The target is a ubiquitin-like domain-containing protein from Paramecium: MGSCCSHSENREGNHHGGHEQQRMPRAIGRQQQNGNAIQDVNEQYKIYFDILEQQVSGKGLKRTQAYKSHIDIGQIEKLRTVFWETRVEGKQEIWQILRSIIHEDEETARLLVQEAELKPIKDSLQHVYDKLGQKYDVPIFCINDPIEYSNEKFEDRGLIQNYGNDSVKLTIRSVNLNGKDIVVECKQNQSVVDLKEIISVELQKGHQIQLESMKLFYRGKEMQENYQVGRYNLNKEAIVIAYLKVLQKT

The starting design, a 63-residue minibinder: MTERNRKIAEVMLERVKRSPNGMFKLLLVIYLKLAEAGDEKEANKITKAFERAVAREEAERNQ

Computed backbone of the complex, before any changes:
């Protein structure tokens, strides 16, 4: 599905964003220059969740790390829907089967895994190979609920705060860059509009790219132009996905 | 294969035809294998899983 219009800044509940016309960047993990990408699908969601590496949630095939959530259950369900509906790798049939298996008891889940010829890594649905060797990575929040919810709502983080003048370096990824991420630097108190300008200048100068438009996504949400960058709690390991419309120029 | 098992398989097949969800086809294949082997206890567990999957799909459609 292309467009996922996530308008999560207002009423919650059953507000599935309508179709967002462009829904590819959320599946992109970090890529390295040597061409061997090691991806932890959960990294894309760290702004929403605190993963407790030393604590287990669920049982059997549904064992995962436990996690705490900064978003409520309704927002988690929206994020789950986006995840399952934006898979572009592997076979859609297998993704649908995995989505369904999670709702079954352990015995039935194992029969389904066996009949579908799926091979769970370490006996967990978090990482599964199909019979053709394609890997399917499922984030832990799609398998289990959080063990605890934060007192701080995600939507309220950074709305009232004036962010400082500290710099942050961001990794920018786009399909138009053929896996060659760029790094830009901005201030925590600069707006997302300012960030887009910084990226645009870097692309024009260093990559000979002129843009018609740009959308930035972090953790499955479009970054809002009127917000300050600090609102998103980006760290140097964060990858911002850029959707670029490029003007044809040689 | 008994007449009861055949009628159950026909019901499952109708859902397979109507739904794009690959789960229903997978459950039908498992059911038929178990019924052919005479394992009625396990076959009945699969019919229950099928009923749960139908209920989930119908709940999603009624939202």
């Amino acid at each position: 599905m292309g467009s996922c219009c996530s308008h999560s800044e207002n009423r919650e509940g059953n507000h599935h964003g309508g179709h967002e016309q462009q829904r590819m960047p959320r599946a992109i993990g970090r890529q390295q220059q040597n061409g061997n990408a090691i991806q932890d699908v959960n990294e894309q969601y760290k702004i929403y969740f605190d993963i407790l590496e030393q604590q287990v949630s669920g049982k059997g095939l549904k064992r995962t790390q436990a996690y705490k959530s900064h978003i409520d259950i309704g927002q988690i369900e929206k994020l789950r829907t986006v995840f399952w509906e934006t898979r572009v790798e592997g076979k859609q049939e297998i993704w649908q089967i995995l989505r369904s298996i999670i709702h079954e008891d352990e015995e039935t889940a194992r029969l389904l895994v066996q009949e579908a010829e799926l091979k769970p890594i370490k006996d967990s649905l978090q990482h599964v190979y199909d019979k053709l060797g394609q890997k399917y990575d499922v984030p832990i929040f799609c398998i289990n609920d959080p063990i605890e919810y934060s007192n701080e709502k995600f939507e309220d983080r950074g709305l009232i705060q004036n962010y400082g003048n500290d710099s942050v370096k961001l990794t920018i990824r786009s399909v138009n860059l053929n896996g060659k991420d760029i790094v830009v630097e901005c201030k925590q108190n600069q707006s997302v509009v300012d960030l887009k300008e910084i990226i645009s200048v870097e692309l024009q100068k260093g990559h000979q790219i002129q843009l018609e438009s740009m959308k930035l996504f972090y953790r499955g949400k479009e970054m809002q132009e009127n917000y300050q960058v600090g609102r998103y709690n980006l760290n140097k390991e964060a990858i911002v996905i850029a959707y670029l419309k490029v003007l044809q120029k040689t | 294969m008994t007449e009861r098992n055949r009628k159950i398989a026909e019901v499952m097949l109708e859902r397979v035809k109507r739904s794009p969800n690959g789960m229903f086809k997978l459950l039908l294949v498992i059911y038929l294998k178990l019924a052919e082997a005479g394992d009625e206890k396990e076959a009945n567990k699969i019919t229950k899983a099928f009923e749960r999957a139908v209920a989930r799909e119908e709940a999603e459609r009624n939202q």

The site is a mostly helical stretch of the target, from E93 to A116, where nonpolar I97, L111 and L112 lie among acidic residues such as E104, E107 and E115. The binder meets it with helices 2 and 3.

All structures and outcomes here are computed, and none comes from an assay. Each round edits the reference, meaning the best design so far, and is compared with it.

## Round 1: P20L

Is this binder improved by P20L?

Prediction: It appears not; binding stays about the same. Binder position 20 lies in a loop, where proline and leucine alike only graze target Q96. Leucine finds nothing new to rest against, and the reference keeps proline.

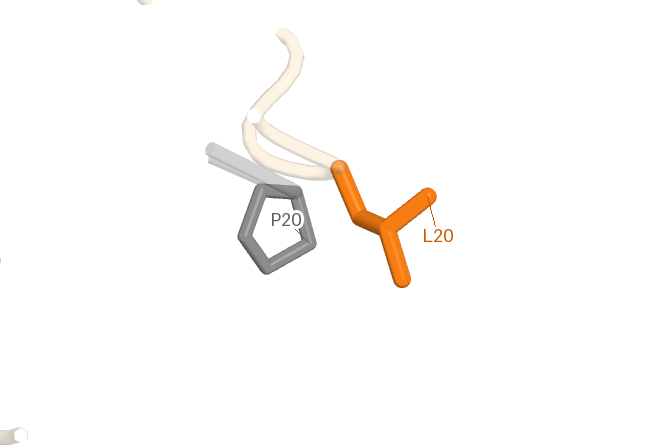
P20L, with the old side chain gray and the new one orange; target residues, blue in close-ups, are too distant to be drawn here. Each close-up shows one of several predicted models, with close polar atoms joined by dashes; the description keeps to bonds found in a majority of the models.

## Round 2: I46M

If we swap in I46M, does the binder hold onto the target any differently?

Prediction: Not really; much the same as before. On binder helix 3, isoleucine hardly reaches target L111, while methionine settles against both T108 and L111. The added contact brings no evident gain, so isoleucine stays.

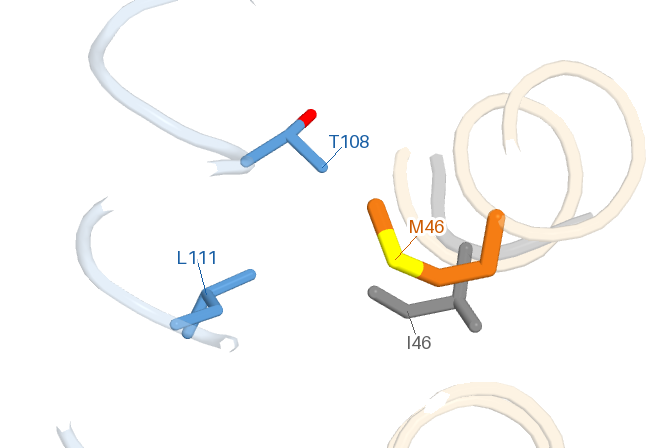
I46M with target T108 and L111.

## Round 3: L27D

Does L27D undermine what the reference already does well?

Prediction: Yes, severely. L27, on binder helix 2, rests against target L112. With aspartate, the binder cannot be placed reliably on the target, so its new contacts are unknown. A likely cause is the cost of forcing a charge against a nonpolar surface.

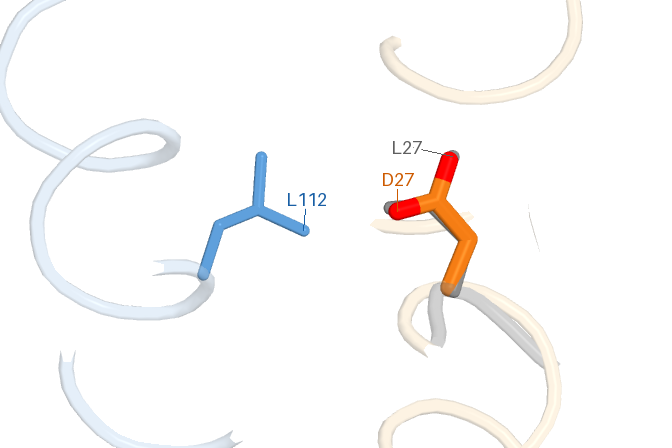
L27D laid onto the earlier design's pose, with target L112.

## Round 4: A49K

What is your best estimate: does A49K strengthen, weaken or preserve binding?

Prediction: Weakens it, by this estimate. Alanine on binder helix 3 only brushes target E104 and T108. Lysine forms a salt bridge with D105 and packs against T108, hydrogen-bonding to it, but binder K45 loses its bridge to target E107. The new pairing may not repay that disturbance.

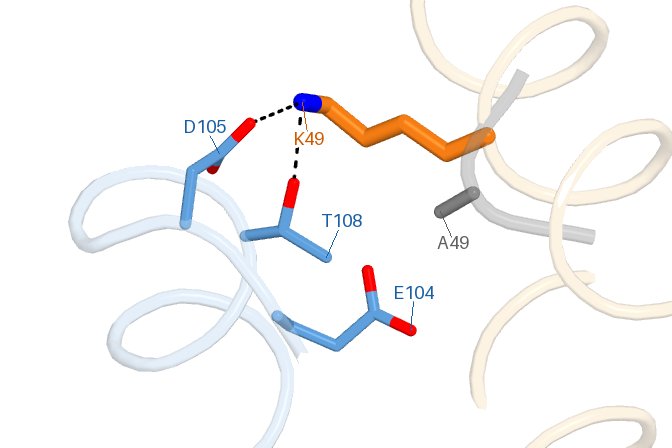
A49K with target E104, D105 and T108.

## Round 5: G22A

Would the G22A variant bind better or worse than the reference?

Prediction: Better than the reference. Glycine on binder helix 2 scarcely meets target Q96 and I97. Alanine nestles against these and E93, and a backbone hydrogen bond to Q96 appears. The methyl group probably fills a small gap, and alanine may also steady the helix. G22A is carried forward.

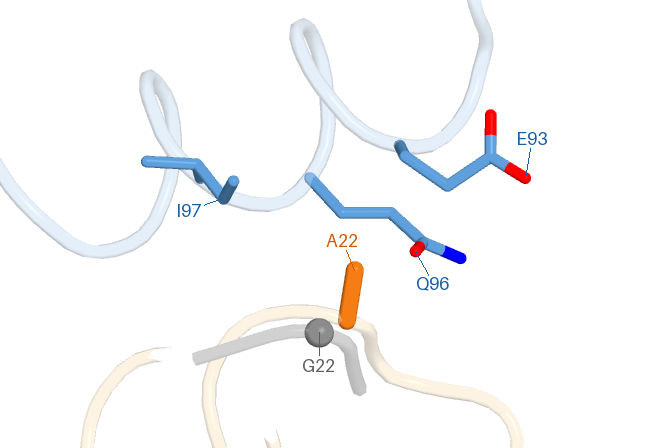
G22A with target E93, Q96 and I97.

## Round 6: K45Y

Is the binder improved by K45Y?

Prediction: It appears not; binding worsens sharply. Lysine on binder helix 3 forms a salt bridge with target E107. Tyrosine lies against that glutamate and hydrogen-bonds to it, but is neutral, which suggests that the positive charge matters near this acidic surface.

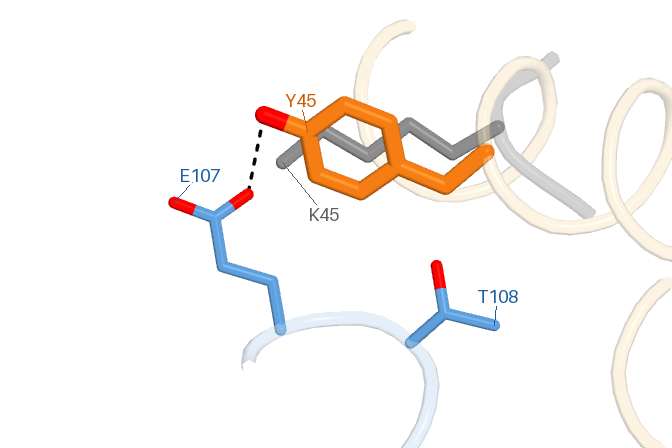
K45Y with target E107 and T108.

## Round 7: M23F

With M23F swapped in, does the binder hold on any differently?

Prediction: Yes, it holds on better. From binder helix 2, both side chains press against target S100 and L112, and binder L27 actually loses its contact with L112. The contacts alone do not explain the gain, though a rigid ring may fit more snugly than flexible methionine. M23F joins G22A in the reference.

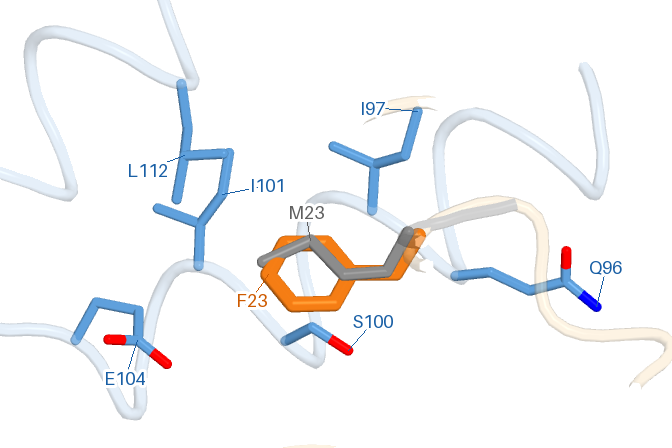
M23F with target Q96, I97, S100, I101, E104 and L112.

## Round 8: R56K

Does R56K undermine the reference's hold, or build on it?

Prediction: It undermines it badly. Arginine on binder helix 3 lies against target H103 and forms a salt bridge with E104. Lysine loses the bridge and only skims H103. A backbone hydrogen bond that the reference now makes from P20 to target Q96 also goes. Charge alone seems insufficient without arginine's reach and broad tip.

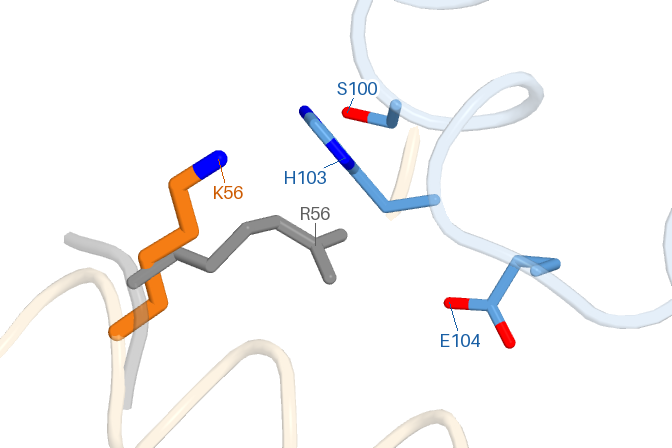
R56K with target S100, H103 and E104.

## Round 9: N21Y

Would you estimate that N21Y strengthens, weakens or preserves binding?

Prediction: Weakens it greatly, by this estimate. Asparagine in the binder loop makes only glancing contact with target Q96 and S100. Tyrosine leans on Q96 and hydrogen-bonds to S100, yet binder P20 loses its backbone bond to Q96. Asparagine may matter more for shaping the loop than for touching the target.

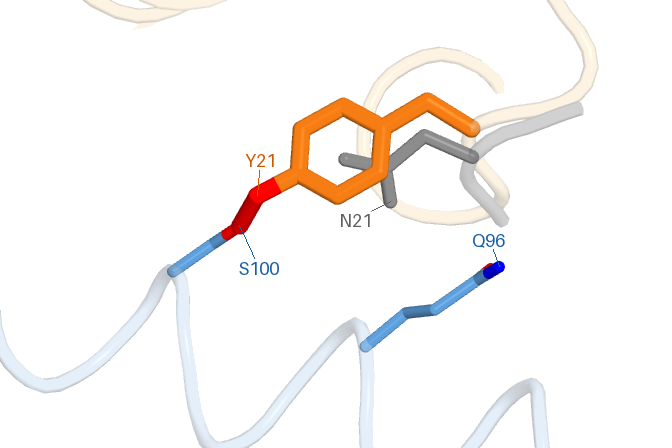
N21Y with target Q96 and S100.

## Round 10: I46Y

Would the I46Y variant bind better or worse than the reference?

Prediction: Worse than the reference. Binder I46 by now sits against target L111, and tyrosine extends that contact to T108 and L112. Since methionine is tolerated in round 2, the trouble may be the stiff ring or its polar hydroxyl rather than length alone.

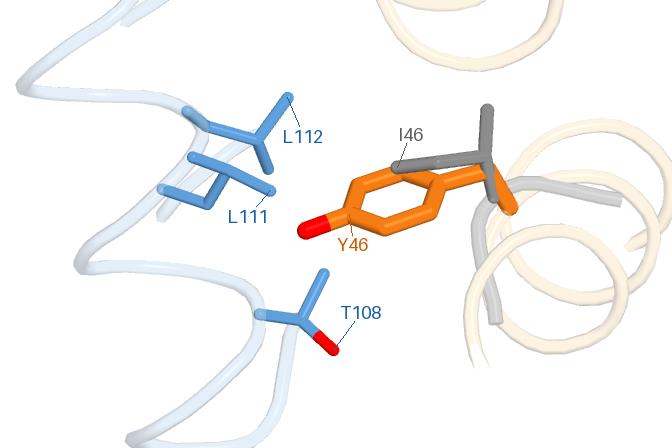
I46Y with target T108, L111 and L112.

## Round 11: P20S

Is this binder improved by P20S?

Prediction: It appears not; little changes. Serine preserves the binder loop's backbone hydrogen bond to target Q96. A bond made through the backbone plausibly has no need of the proline ring. The reference keeps P20.

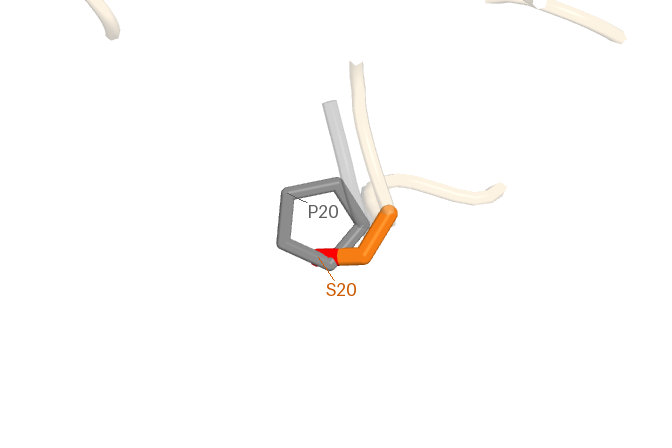
P20S, with no target residue near enough to be drawn.

## Round 12: N21R

If we swap in N21R, does the binder's hold change?

Prediction: Yes, it loses much of its hold. Where the loop's asparagine grazes target Q96 and S100, arginine grazes only Q96. As with tyrosine, the backbone bond from binder P20 to Q96 disappears, again suggesting a disturbed loop.

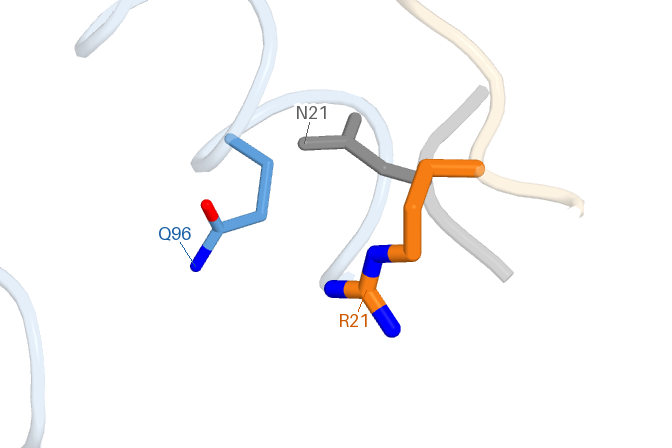
N21R with target Q96, the old binder laid onto the new pose.

## Round 13: A22T

Does A22T undermine what the reference does well?

Prediction: Yes, it undermines it. Threonine keeps alanine's packing against target E93 and its backbone bond to Q96, and adds hydrogen bonds to Q96 and the E93 backbone. These contacts do not account for the loss. Threonine branches close to the backbone, which may suit binder helix 2 less well.

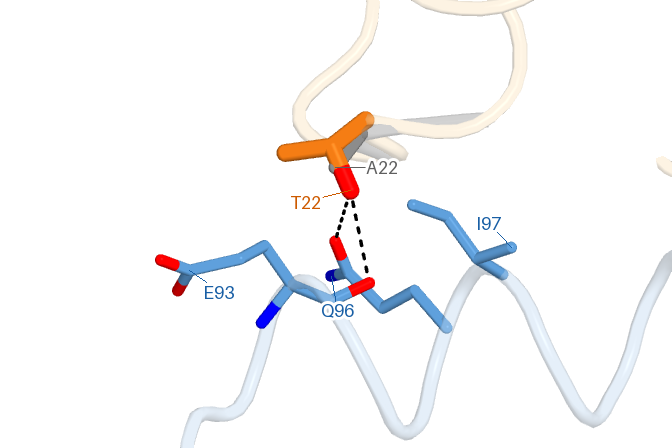
A22T with target E93, Q96 and I97.

## Round 14: N21T

By your best estimate, does N21T strengthen, weaken or preserve binding?

Prediction: Weakens it by a wide margin. Asparagine's light touch on target Q96 and S100 gives way to no lasting contact, and binder P20 and A22 lose their backbone bonds to Q96. Binder F23 gains contact with target E104, and L27 with L112, but this apparently cannot compensate. Even a small polar substitute seems to unsettle the loop.

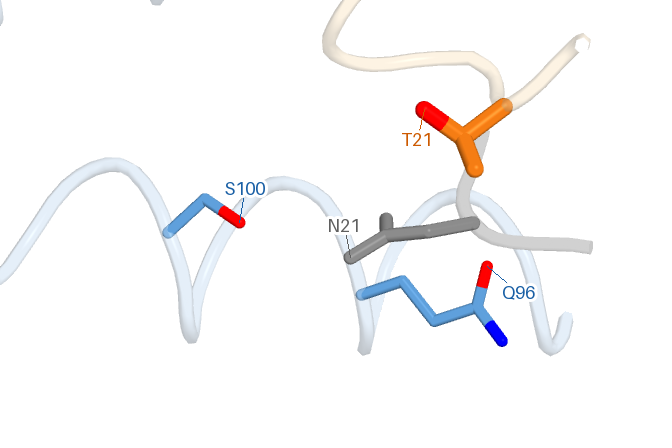
N21T with target Q96 and S100.

## Round 15: E42F

Would the E42F variant bind better or worse than the reference?

Prediction: Neither; about the same. Glutamate on binder helix 3 sits near target E107, another negative charge. Phenylalanine packs against E107 instead, and binder K45 gains a salt bridge with target D105. These changes look helpful, so the contacts leave the tie unexplained. E42 stays.

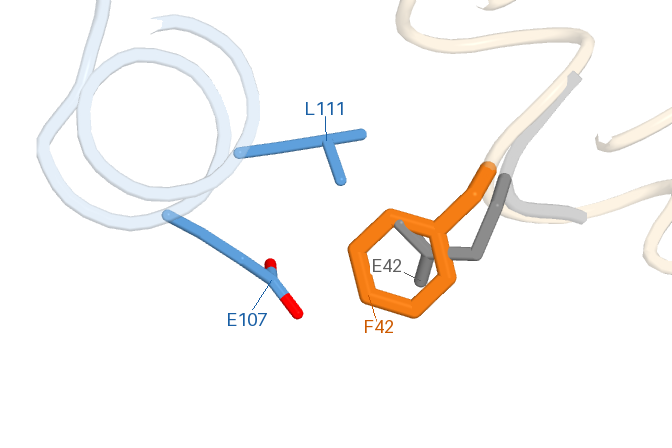
E42F with target E107 and L111.

## Round 16: I30T

Is the binder improved by I30T?

Prediction: It appears so. Isoleucine on binder helix 2 contacts target L111, L112 and E115, while threonine keeps only the leucines. Binder L27 and I46 now both reach L112, and binder E42 no longer sits close to target E107. The smaller side chain may let the helices settle more comfortably. I30T is carried forward.

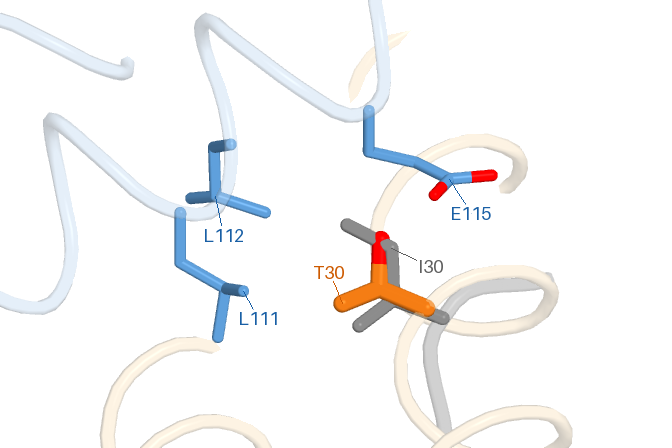
I30T with target L111, L112 and E115.

## Round 17: P20S

If we swap P20S into the reference that now carries T30, does it hold on any differently?

Prediction: Not really; same as before. The binder loop's backbone bond to target Q96 persists with either residue, as in round 11, and proline is retained.

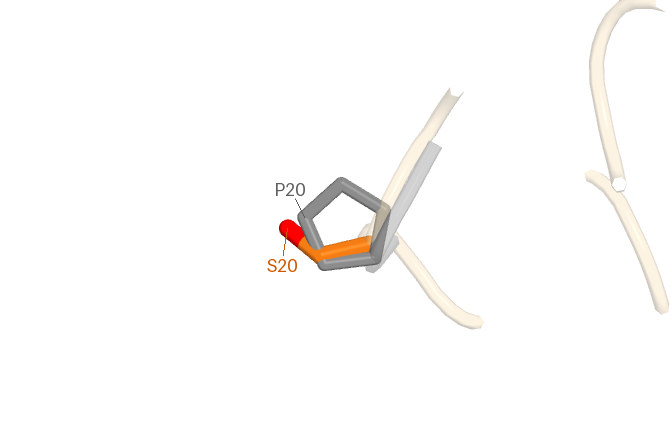
P20S, with no target residue close enough to show.

## Round 18: F23L

Does F23L build on the reference's hold, or undermine it?

Prediction: It undermines it. Binder F23 spans target S100 and L112, but leucine reaches only S100. Binder I46 also lets go of L112, and P20 loses its backbone bond to Q96. Binder V29 and K45 gain packing against target E115 and E107 respectively, but that seems a poor exchange for the ring's coverage.

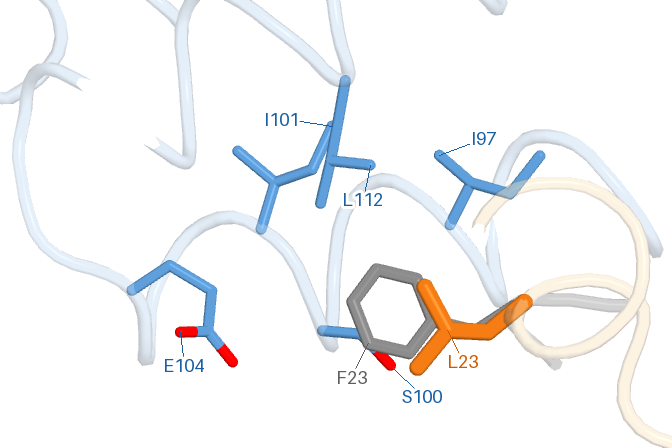
F23L with target I97, S100, I101, E104 and L112.

## The best design

The best design of the series carries G22A+M23F+I30T and is predicted to bind far better than the start, with a confidently modelled interface.

Its sequence: MTERNRKIAEVMLERVKRSPNAFFKLLLVTYLKLAEAGDEKEANKITKAFERAVAREEAERNQ

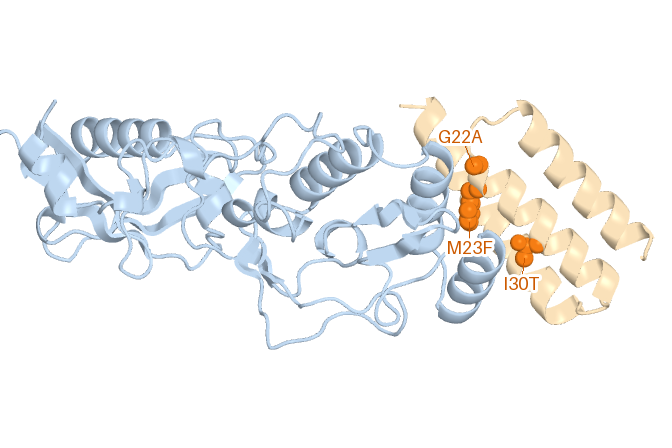
The whole final complex, with the target pale blue, the binder pale orange and the side chains changed by G22A+M23F+I30T as orange spheres.

## What this target wants

The predictions favor a largely nonpolar core around target L112, supplied by binder F23, L26, L27, T30 and I46, with L26 also reaching target I97, E115 and A116. Fit seems to count for more than bulk. Position 23 prefers phenylalanine to methionine or leucine, position 30 prefers threonine to isoleucine, and position 46 accepts isoleucine or methionine.

Beside target Q96, they favor alanine at binder position 22 and asparagine at 21, probably to support the backbone hydrogen bonds from positions 20 and 22. Position 20 itself tolerates leucine or serine.

Around the core, they favor positive side chains facing the target's acids: binder K33 for E115, and R52 and R56 for E104. Binder K45 also looks worth keeping, although its bridge to target E107 is not among the final contacts.

The predictions argue against aspartate at binder position 27, threonine at 22, tyrosine at 45 or 46, lysine at 49 or 56, and every replacement tried at 21. Several of these add contacts while lowering predicted binding, so weigh each new contact against what it may displace.